The starting design is an antibody Fv that sits along a helix and the loop after it, near the end of its target, the putative catalytic core domain of a Pseudomonadota MazG NTP pyrophosphohydrolase. All structures and binding outcomes here are computed, not measured.

Target: MNREQYLLVCLAEECAEVAQRVSKALRFGLDEIQPGQKLTNSQRITQELNDLAAVAEMLIADKSIDGLQRGAVDAKKAKVKAFMAYSVQCGTLTPESK

Starting design: VH: QVQLVQSGAEVKKPGASVKVSCKASGYTYTYYLIHWVRQAPGQGLEYMGWIYYEDGATNYAQKFQGRVTMTRDTSISTVYMEVRRLRSDDTAVYYCATSYSGKSVWGQGTLVTVSS VL: DIVMTQSPSSLSASVGDRVTITCRASQNIGKRLHWYQHEPGKAPKLLIYAASKLGGGVTSRFSGSGSGTDFTLTISTLQPEDFATYYCLQLGDLPYTFGGGTKVDIK

Co-folded model of the target and the binder:
Amino acid sequence: MNREQYLLVCLAEECAEVAQRVSKALRFGLDEIQPGQKLTNSQRITQELNDLAAVAEMLIADKSIDGLQRGAVDAKKAKVKAFMAYSVQCGTLTPESK
Amino acid sequence: QVQLVQSGAEVKKPGASVKVSCKASGYTYTYYLIHWVRQAPGQGLEYMGWIYYEDGATNYAQKFQGRVTMTRDTSISTVYMEVRRLRSDDTAVYYCATSYSGKSVWGQGTLVTVSS
Amino acid sequence: DIVMTQSPSSLSASVGDRVTITCRASQNIGKRLHWYQHEPGKAPKLLIYAASKLGGGVTSRFSGSGSGTDFTLTISTLQPEDFATYYCLQLGDLPYTFGGGTKVDIK
Repeated sequence: MNREQYLLVCLAEECAEVAQRVSKALRFGLDEIQPGQKLTNSQRITQELNDLAAVAEMLIADKSIDGLQRGAVDAKKAKVKAFMAYSVQCGTLTPESK
Repeated sequence: QVQLVQSGAEVKKPGASVKVSCKASGYTYTYYLIHWVRQAPGQGLEYMGWIYYEDGATNYAQKFQGRVTMTRDTSISTVYMEVRRLRSDDTAVYYCATSYSGKSVWGQGTLVTVSS
Repeated sequence: DIVMTQSPSSLSASVGDRVTITCRASQNIGKRLHWYQHEPGKAPKLLIYAASKLGGGVTSRFSGSGSGTDFTLTISTLQPEDFATYYCLQLGDLPYTFGGGTKVDIK
């Protein structure tokens, strides 16, 4: 396994850690602290995102992948907002009163 | 029950701008869009874009990019749609709309006439 | 942009007829398609959402089907109040786009 392959494995592992922390947050609550731990599930999600970003930055520095692009991020945000509104229409997302 | 009430009909000359208001009454919701749709005489419905009420983010159909601006004033539960550099083919009825719980709520429509 | 091809562009039918209208999307949109009824002088009315779900307060004479690229609106027994123009709207990708419309006239 070369350096690029090794870092891609690390990236995949960090993605899995983020998904696991999100699952625990949904099962037990964002502000829950697991027995024997010091961080909330919310804080652990941020920790795993930082770890993911670190590996991504190493890959970007190696030119194995491109850096994040603001235009693509903003386009995804627009799609997520539209899909949230669609989900409210379909009854799969509960709107909140202000 | 949500209602959308639009501003009245407008007559404009080519090159001018028009700003149509759409006031919401009833529930204020998170995660909702206000859509803008128009219909020119003898034509079908044309989707213009949306504004996300909570933070003012917008998405415009490519045809309207650069000429249309959508804004909102949360203090009076109102969104605005402005079309600049009007042409005669912008003559249409303009609708605002929103949706929730399997329903669609539309404003009454605003006729904008562009003539020299 | 996703192109919605709606057919027919117009049709003539009698009260009591079964009417079928189709929309085809230029790419897969899953079930993210709505059907609207539009009478001149009124705002559009939602009939069907998410390809097949009946809008609130809409009579069960209307039904929708389809997934992916091909979608159908059916009026089982046409009534006098159903003479209008019908539009599909795709919500599969931004920007949202309407089909060209189908005018249903009495004959």

H: and L: mark the binder's heavy and light chains, each numbered sequentially, and unprefixed residues belong to the target. CDR-H1 lies over M84, V88 and the loop around P95, CDR-H2 meets A78 and K81, and CDR-H3 pairs with the backbone of V88 and Q89. The light chain covers K79, F83, Y86 and C90.

H:S99, in CDR-H3, grazes Q89. Would swapping the starting design for H:S99V improve predicted binding? No, it is a setback. The model cannot place this variant confidently, so any explanation is tentative, but branched valine may fit poorly where a small hydroxyl sat.

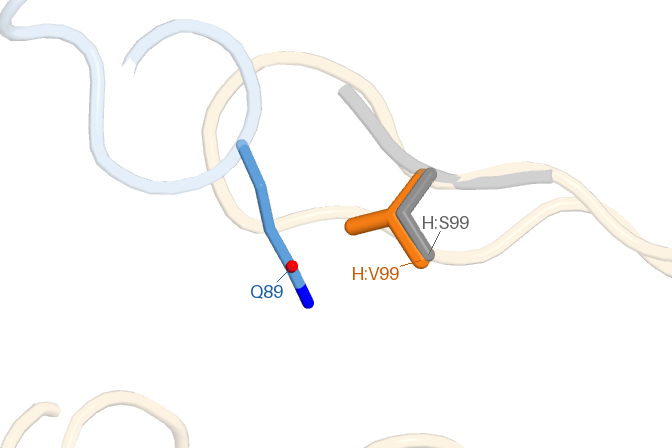
H:S99V beside target Q89, with the old side chain gray, the new one orange and the target blue. The close-ups each come from a single predicted structure, whose polar contacts are dashed; the discussion ignores those that don't recur across predictions.

H:K103, in the same loop, also just brushes Q89. Should I expect H:K103R to change binding? No, it should stay about the same. Arginine is equally peripheral, and one long, positive side chain apparently substitutes for another.

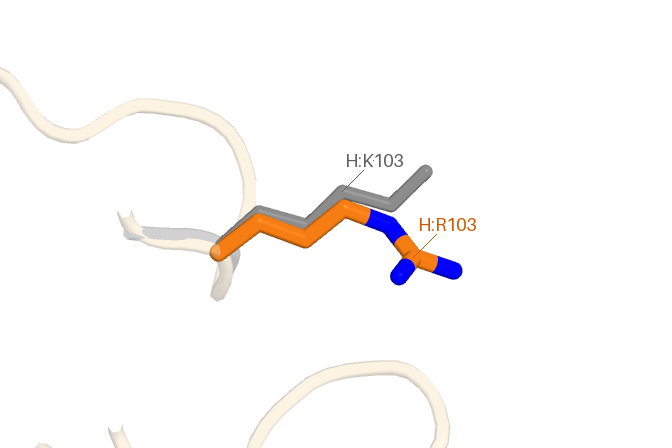
H:K103R, with no target residue close enough to draw.

H:A57, in CDR-H2, rests against K81. Gain, loss or no change from H:A57Q? A predicted gain. Glutamine packs against A78 and K81 and hydrogen-bonds to K81 and the D74 backbone, probably because its amide reaches partners that a methyl cannot. Elsewhere, H:Y31 replaces H:T30 in bonding to E96, and the H:K103 backbone bonds to Q89. This becomes the running best.

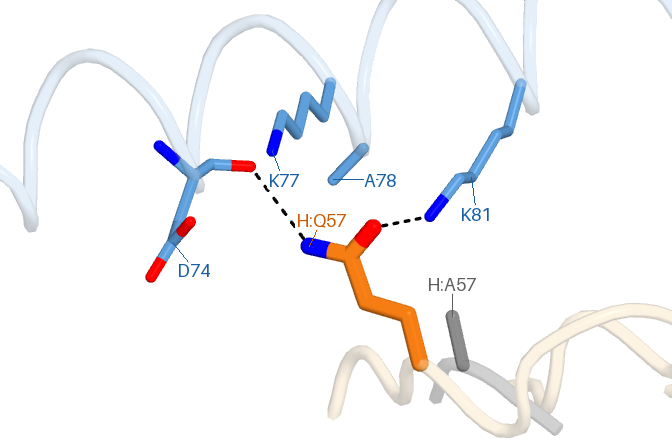
H:A57Q with target D74, K77, A78 and K81.

Can I order H:K103V+L:R32F without worrying about binding, given that H:K103 bonds to Q89 and L:R32, in CDR-L1, lies against F83 and Y86? No, predicted binding drops. L:F32 keeps both aromatic neighbors, but H:V103 only grazes Q89, and L:H34 loses a hydrogen bond to it too. Valine may distort CDR-H3, though this pair cannot separate the edits.

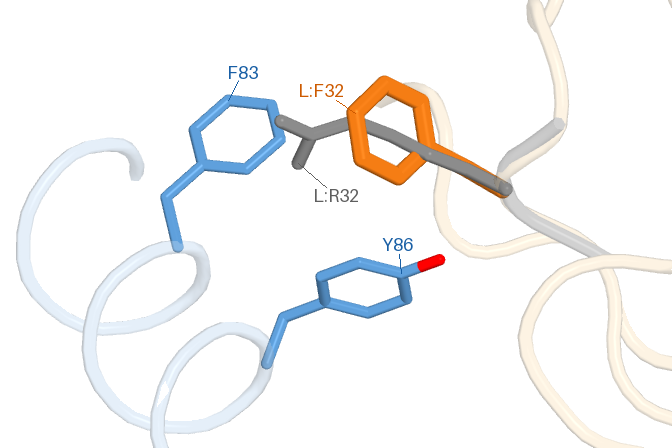
L:R32F with target F83 and Y86.

H:Y31, in CDR-H1, touches M84 and P95 and bonds to the E96 backbone. Would H:Y31W improve on the running best? Yes, the model predicts an improvement. Tryptophan gives up that bond but spans M84, V88, L93 and P95, and its larger ring likely covers this hydrophobic patch better. H:S99 also gains a hydrogen bond to Q89. The edit joins H:A57Q in the running best.

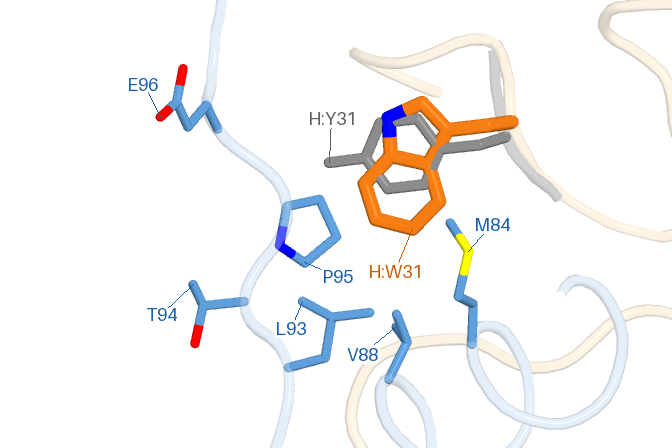
H:Y31W with target M84, V88, L93, T94, P95 and E96.

H:Y52, in CDR-H2, leans on K81, and L:R32 on F83 and Y86. Should I expect H:Y52H+L:R32F to leave binding intact? No, expect a change for the worse. Both replacements keep their partners, so the contacts do not explain it. Histidine may offer too little surface to the lysine's carbon chain.

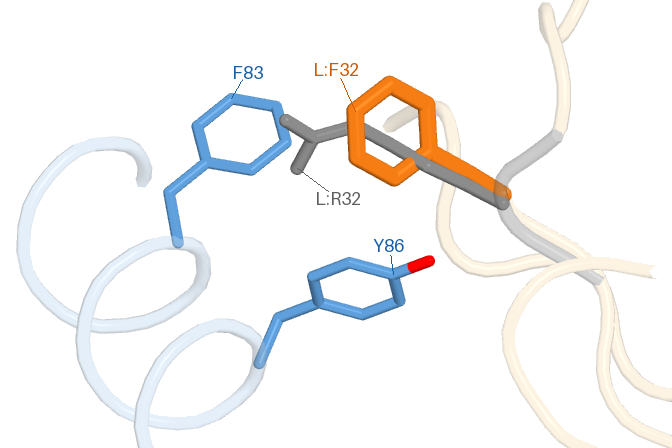
L:R32F beside target F83 and Y86.

Gain, loss or no change from H:Y52H+H:S99A, which alters that K81 contact and the serine bonded to Q89? A large predicted loss. Histidine still meets K81 and alanine still touches Q89, but the hydrogen bond is gone. Together with H:S99V, this suggests the serine hydroxyl matters, although the histidine may share the cost.

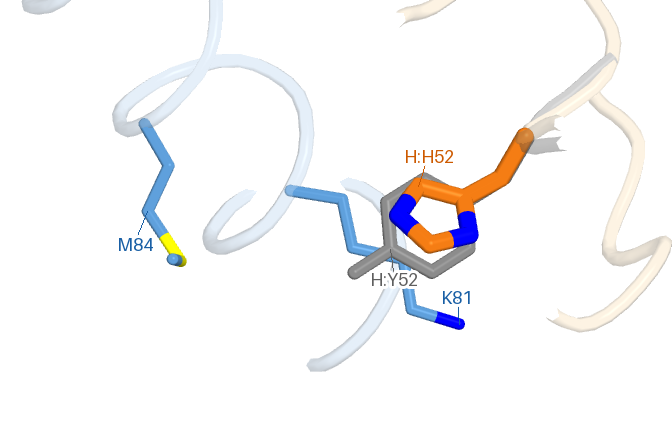
H:Y52H with target K81 and M84.

H:Y29, in CDR-H1, touches P95, while H:Q57 engages D74, A78 and K81. Can I order H:Y29A+H:Q57Y without risking binding? No, predicted binding falls sharply. H:A29 still reaches P95, and H:Y57 keeps its packing and the D74 bond but loses the bond to K81. H:W31 also slips off V88 and L93. Either edit could be responsible.

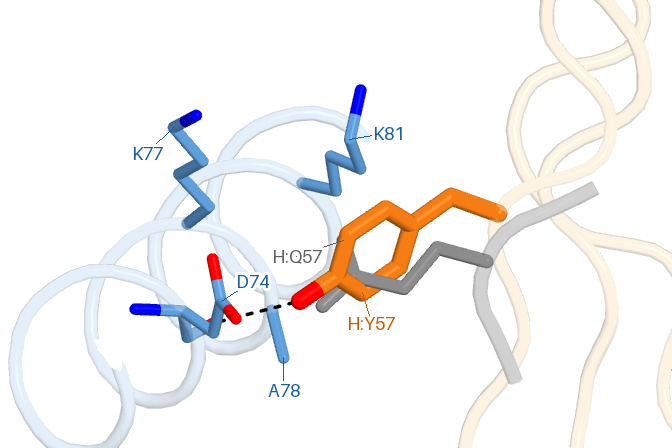
H:Q57Y with target D74, K77, A78 and K81.

Would L:R32F alone, replacing the arginine against F83 and Y86, improve the running best? No, it is predicted to be a lateral move. Phenylalanine meets the same rings, so the charge seems dispensable. This points to H:Y52H, and less directly H:K103V, as the costly halves of the earlier pairs containing it.

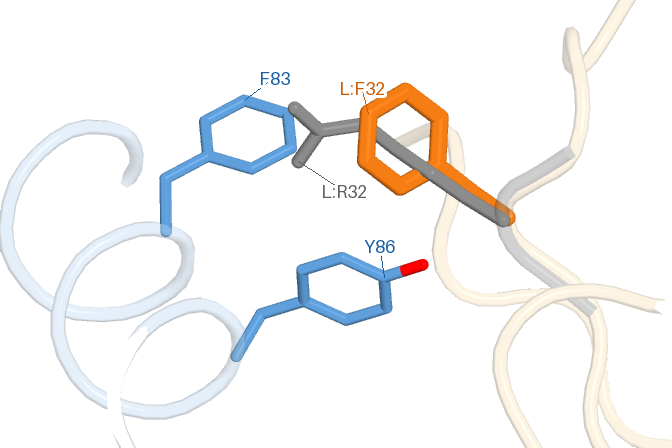
L:R32F next to target F83 and Y86.

L:G55, in CDR-L2, makes no steady target contact. Should I expect L:G55A to change binding? No, it is predicted to stay intact. Alanine also stays clear of the target. Elsewhere, H:T28 meets S97, H:Y52 meets M84, and the salt bridge from L:D93 to K79 disappears, with little net effect.

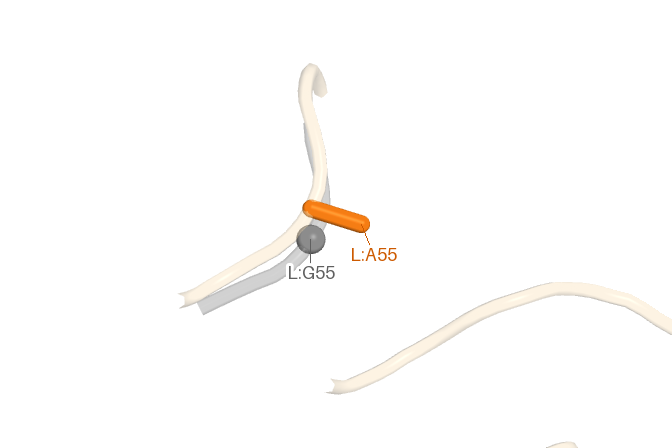
L:G55A, with no target residue near enough to show.

Gain, loss or no change from H:Q57Y alone, replacing the glutamine that bonds to D74 and K81? A large loss in predicted binding. Tyrosine again keeps the D74 bond and the packing on A78 and K81, but not the K81 bond. This edit suffices for a steep drop, suggesting that a flexible amide suits the site better than a rigid ring.

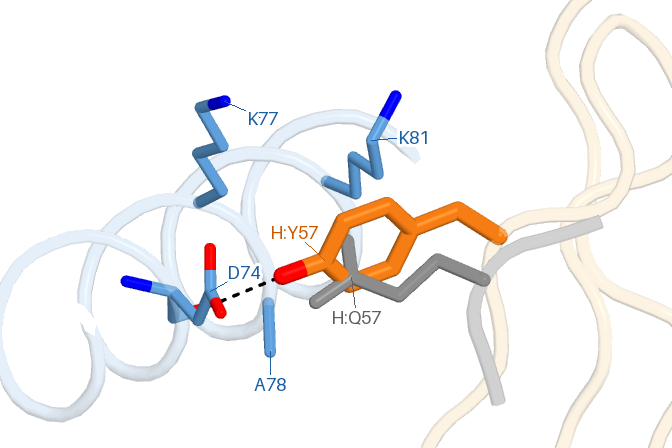
H:Q57Y among target D74, K77, A78 and K81.

Can I order L:R32Y, another replacement for the arginine on F83 and Y86, without losing binding? Yes, predicted binding holds steady. Tyrosine keeps both contacts. Arginine, phenylalanine and tyrosine each present a flat face, which may be all these rings need.

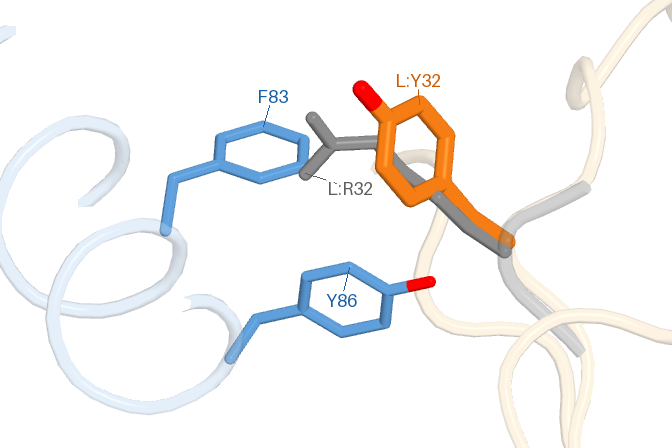
L:R32Y with target F83 and Y86.

L:L91, in CDR-L3, sits against Y86. Would swapping in L:L91F be an improvement? No, a predicted setback. Phenylalanine still touches Y86, and L:A50 now does too, but L:R32 loses that contact, and H:S99 and H:K103 lose their bonds to Q89. The bulkier ring probably crowds the site and disturbs its neighbors.

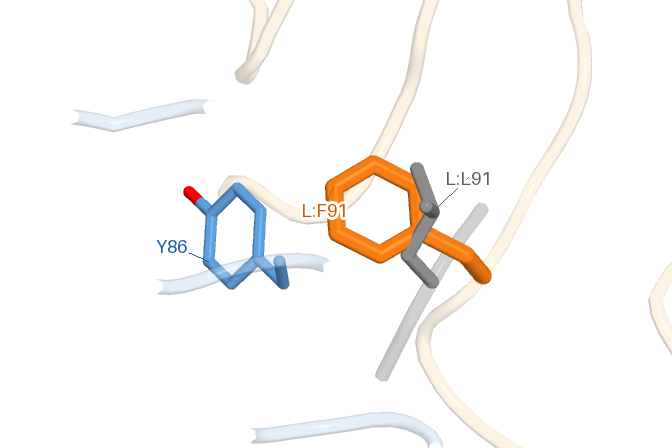
L:L91F with target Y86.

H:S101, in CDR-H3, only skims V88 and Q89, while L:R32 lies on F83 and Y86. Should I expect H:S101V+L:R32F to change binding? Yes, for the better, according to the model. H:V101 packs against V88, and L:F32 keeps both partners. CDR-H1 adds hydrogen bonds from H:T28 to S97 and H:W31 to E96, while the L:D93 salt bridge goes. Since L:R32F alone changes little, valine's hydrophobic contact is the likelier cause. Both edits enter the running best.

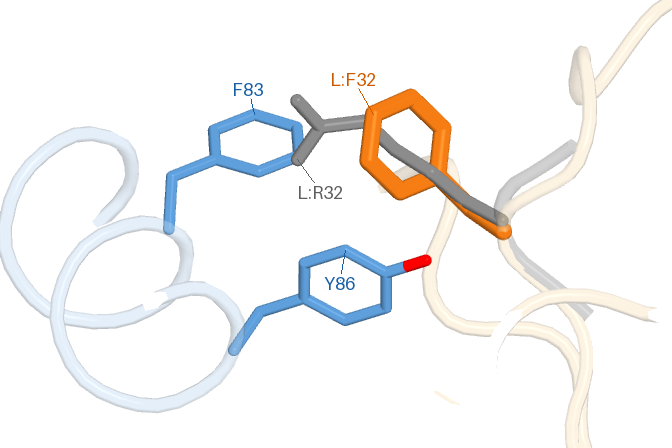
L:R32F against target F83 and Y86.

H:Y29 now lies against P95 and E96. Gain, loss or no change from H:Y29F? A predicted loss. Phenylalanine holds no steady contact, H:T28 loses its bond to S97, and H:W31 leaves V88 and L93. The hydroxyl may help seat CDR-H1, although it has no evident hydrogen bond to the target.

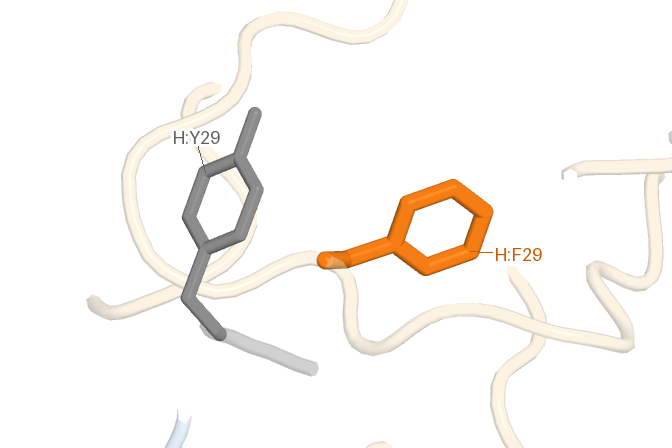
H:Y29F, with the old binder laid onto the new pose and no target residue close enough to draw.

H:W31 covers M84, V88, L93 and P95 and bonds to the E96 backbone. Can I order H:W31Y without worrying? No, binding is expected to drop. Tyrosine makes no steady contact here, though it did in earlier designs. Both directions of the swap favor tryptophan, probably for its broader surface.

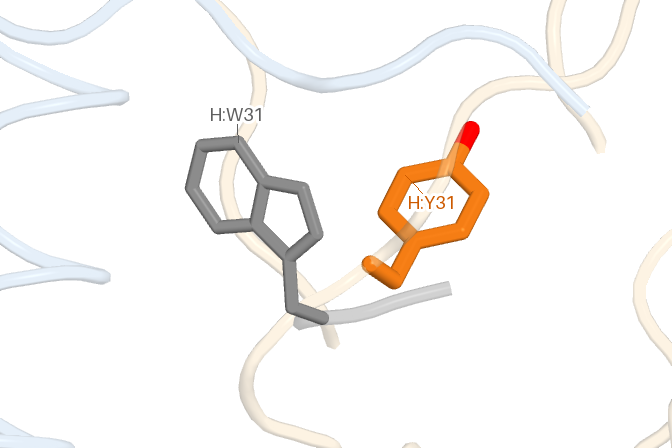
H:W31Y, with the old binder laid onto the new pose and no target residue near enough to show.

H:G102, in CDR-H3, forms a backbone-to-backbone hydrogen bond with Q89. Would H:G102R improve the running best? No, predicted binding is about level. Arginine keeps the bond and adds no contact, which suggests this position works through its main chain.

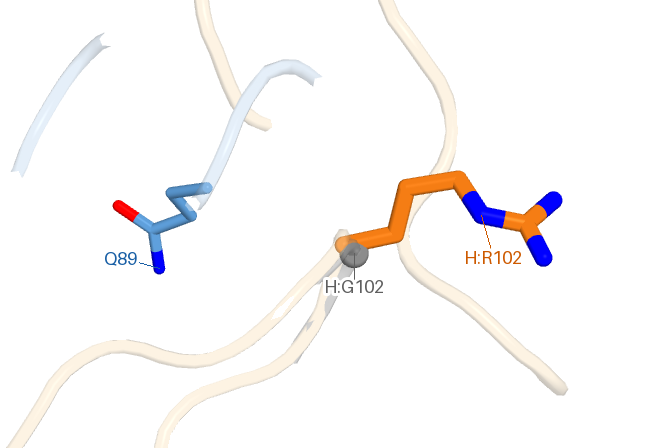
H:G102R with target Q89.

L:Y96, in CDR-L3, lightly brushes A82. Should I expect L:Y96P to leave binding intact? No, the prediction worsens. Proline has no steady target contact, and L:L91 loses Y86. Removing the aromatic ring or constraining the backbone may reshape the loop, so even a marginal contact can have a structural role.

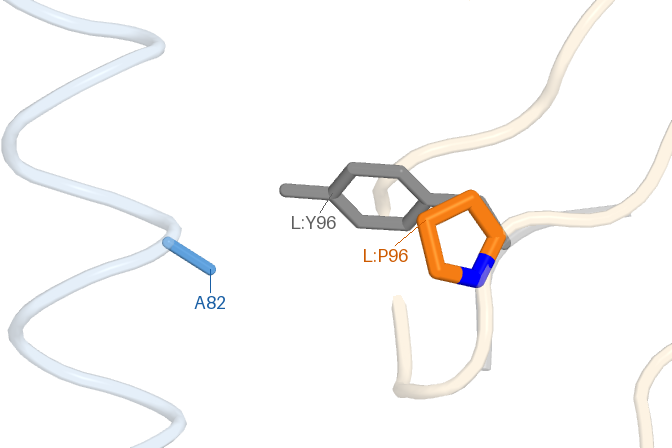
L:Y96P with target A82.

The best design overall carries H:Y31W+H:A57Q+H:S101V+L:R32F. Its predicted binding is far better than that of the start, and its modelled interface is moderately confident.

Final design: VH: QVQLVQSGAEVKKPGASVKVSCKASGYTYTWYLIHWVRQAPGQGLEYMGWIYYEDGQTNYAQKFQGRVTMTRDTSISTVYMEVRRLRSDDTAVYYCATSYVGKSVWGQGTLVTVSS VL: DIVMTQSPSSLSASVGDRVTITCRASQNIGKFLHWYQHEPGKAPKLLIYAASKLGGGVTSRFSGSGSGTDFTLTISTLQPEDFATYYCLQLGDLPYTFGGGTKVDIK

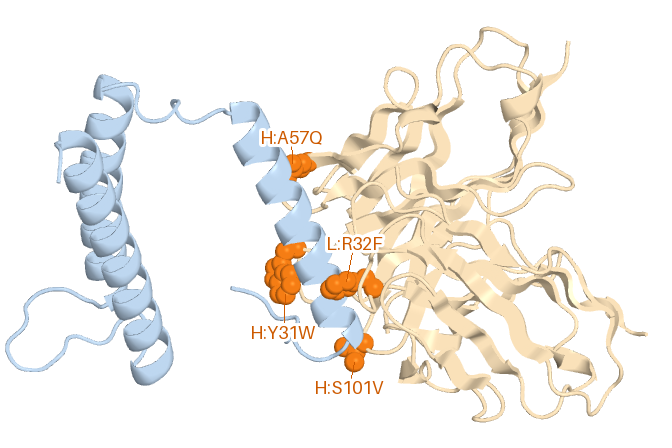
The final complex, with the target pale blue, the binder pale orange and the side chains that differ from the start as orange spheres.

Against this target, the predictions favor hydrophobic cover for M84, V88, L93 and P95, supplied by tryptophan at H:31 and probably helped by valine at H:101, with tyrosine at H:29 beside the loop. Around K81 they favor glutamine at H:57, which also reaches D74, and apparently tyrosine at H:52. Q89 seems best served by serine at H:99 and backbone bonds from H:102 and H:103, both of which tolerate arginine. Y86 suits leucine at L:91 and, with F83, accepts arginine, phenylalanine or tyrosine at L:32.

The predictions argue against tyrosine at H:57, phenylalanine at L:91 or H:29, valine at H:99 and proline at L:96, and less directly against histidine at H:52 and valine at H:103. Extra bulk appears to pay where there is hydrophobic surface left to cover, and to cost where it disrupts the hydrogen bonds to K81 and Q89.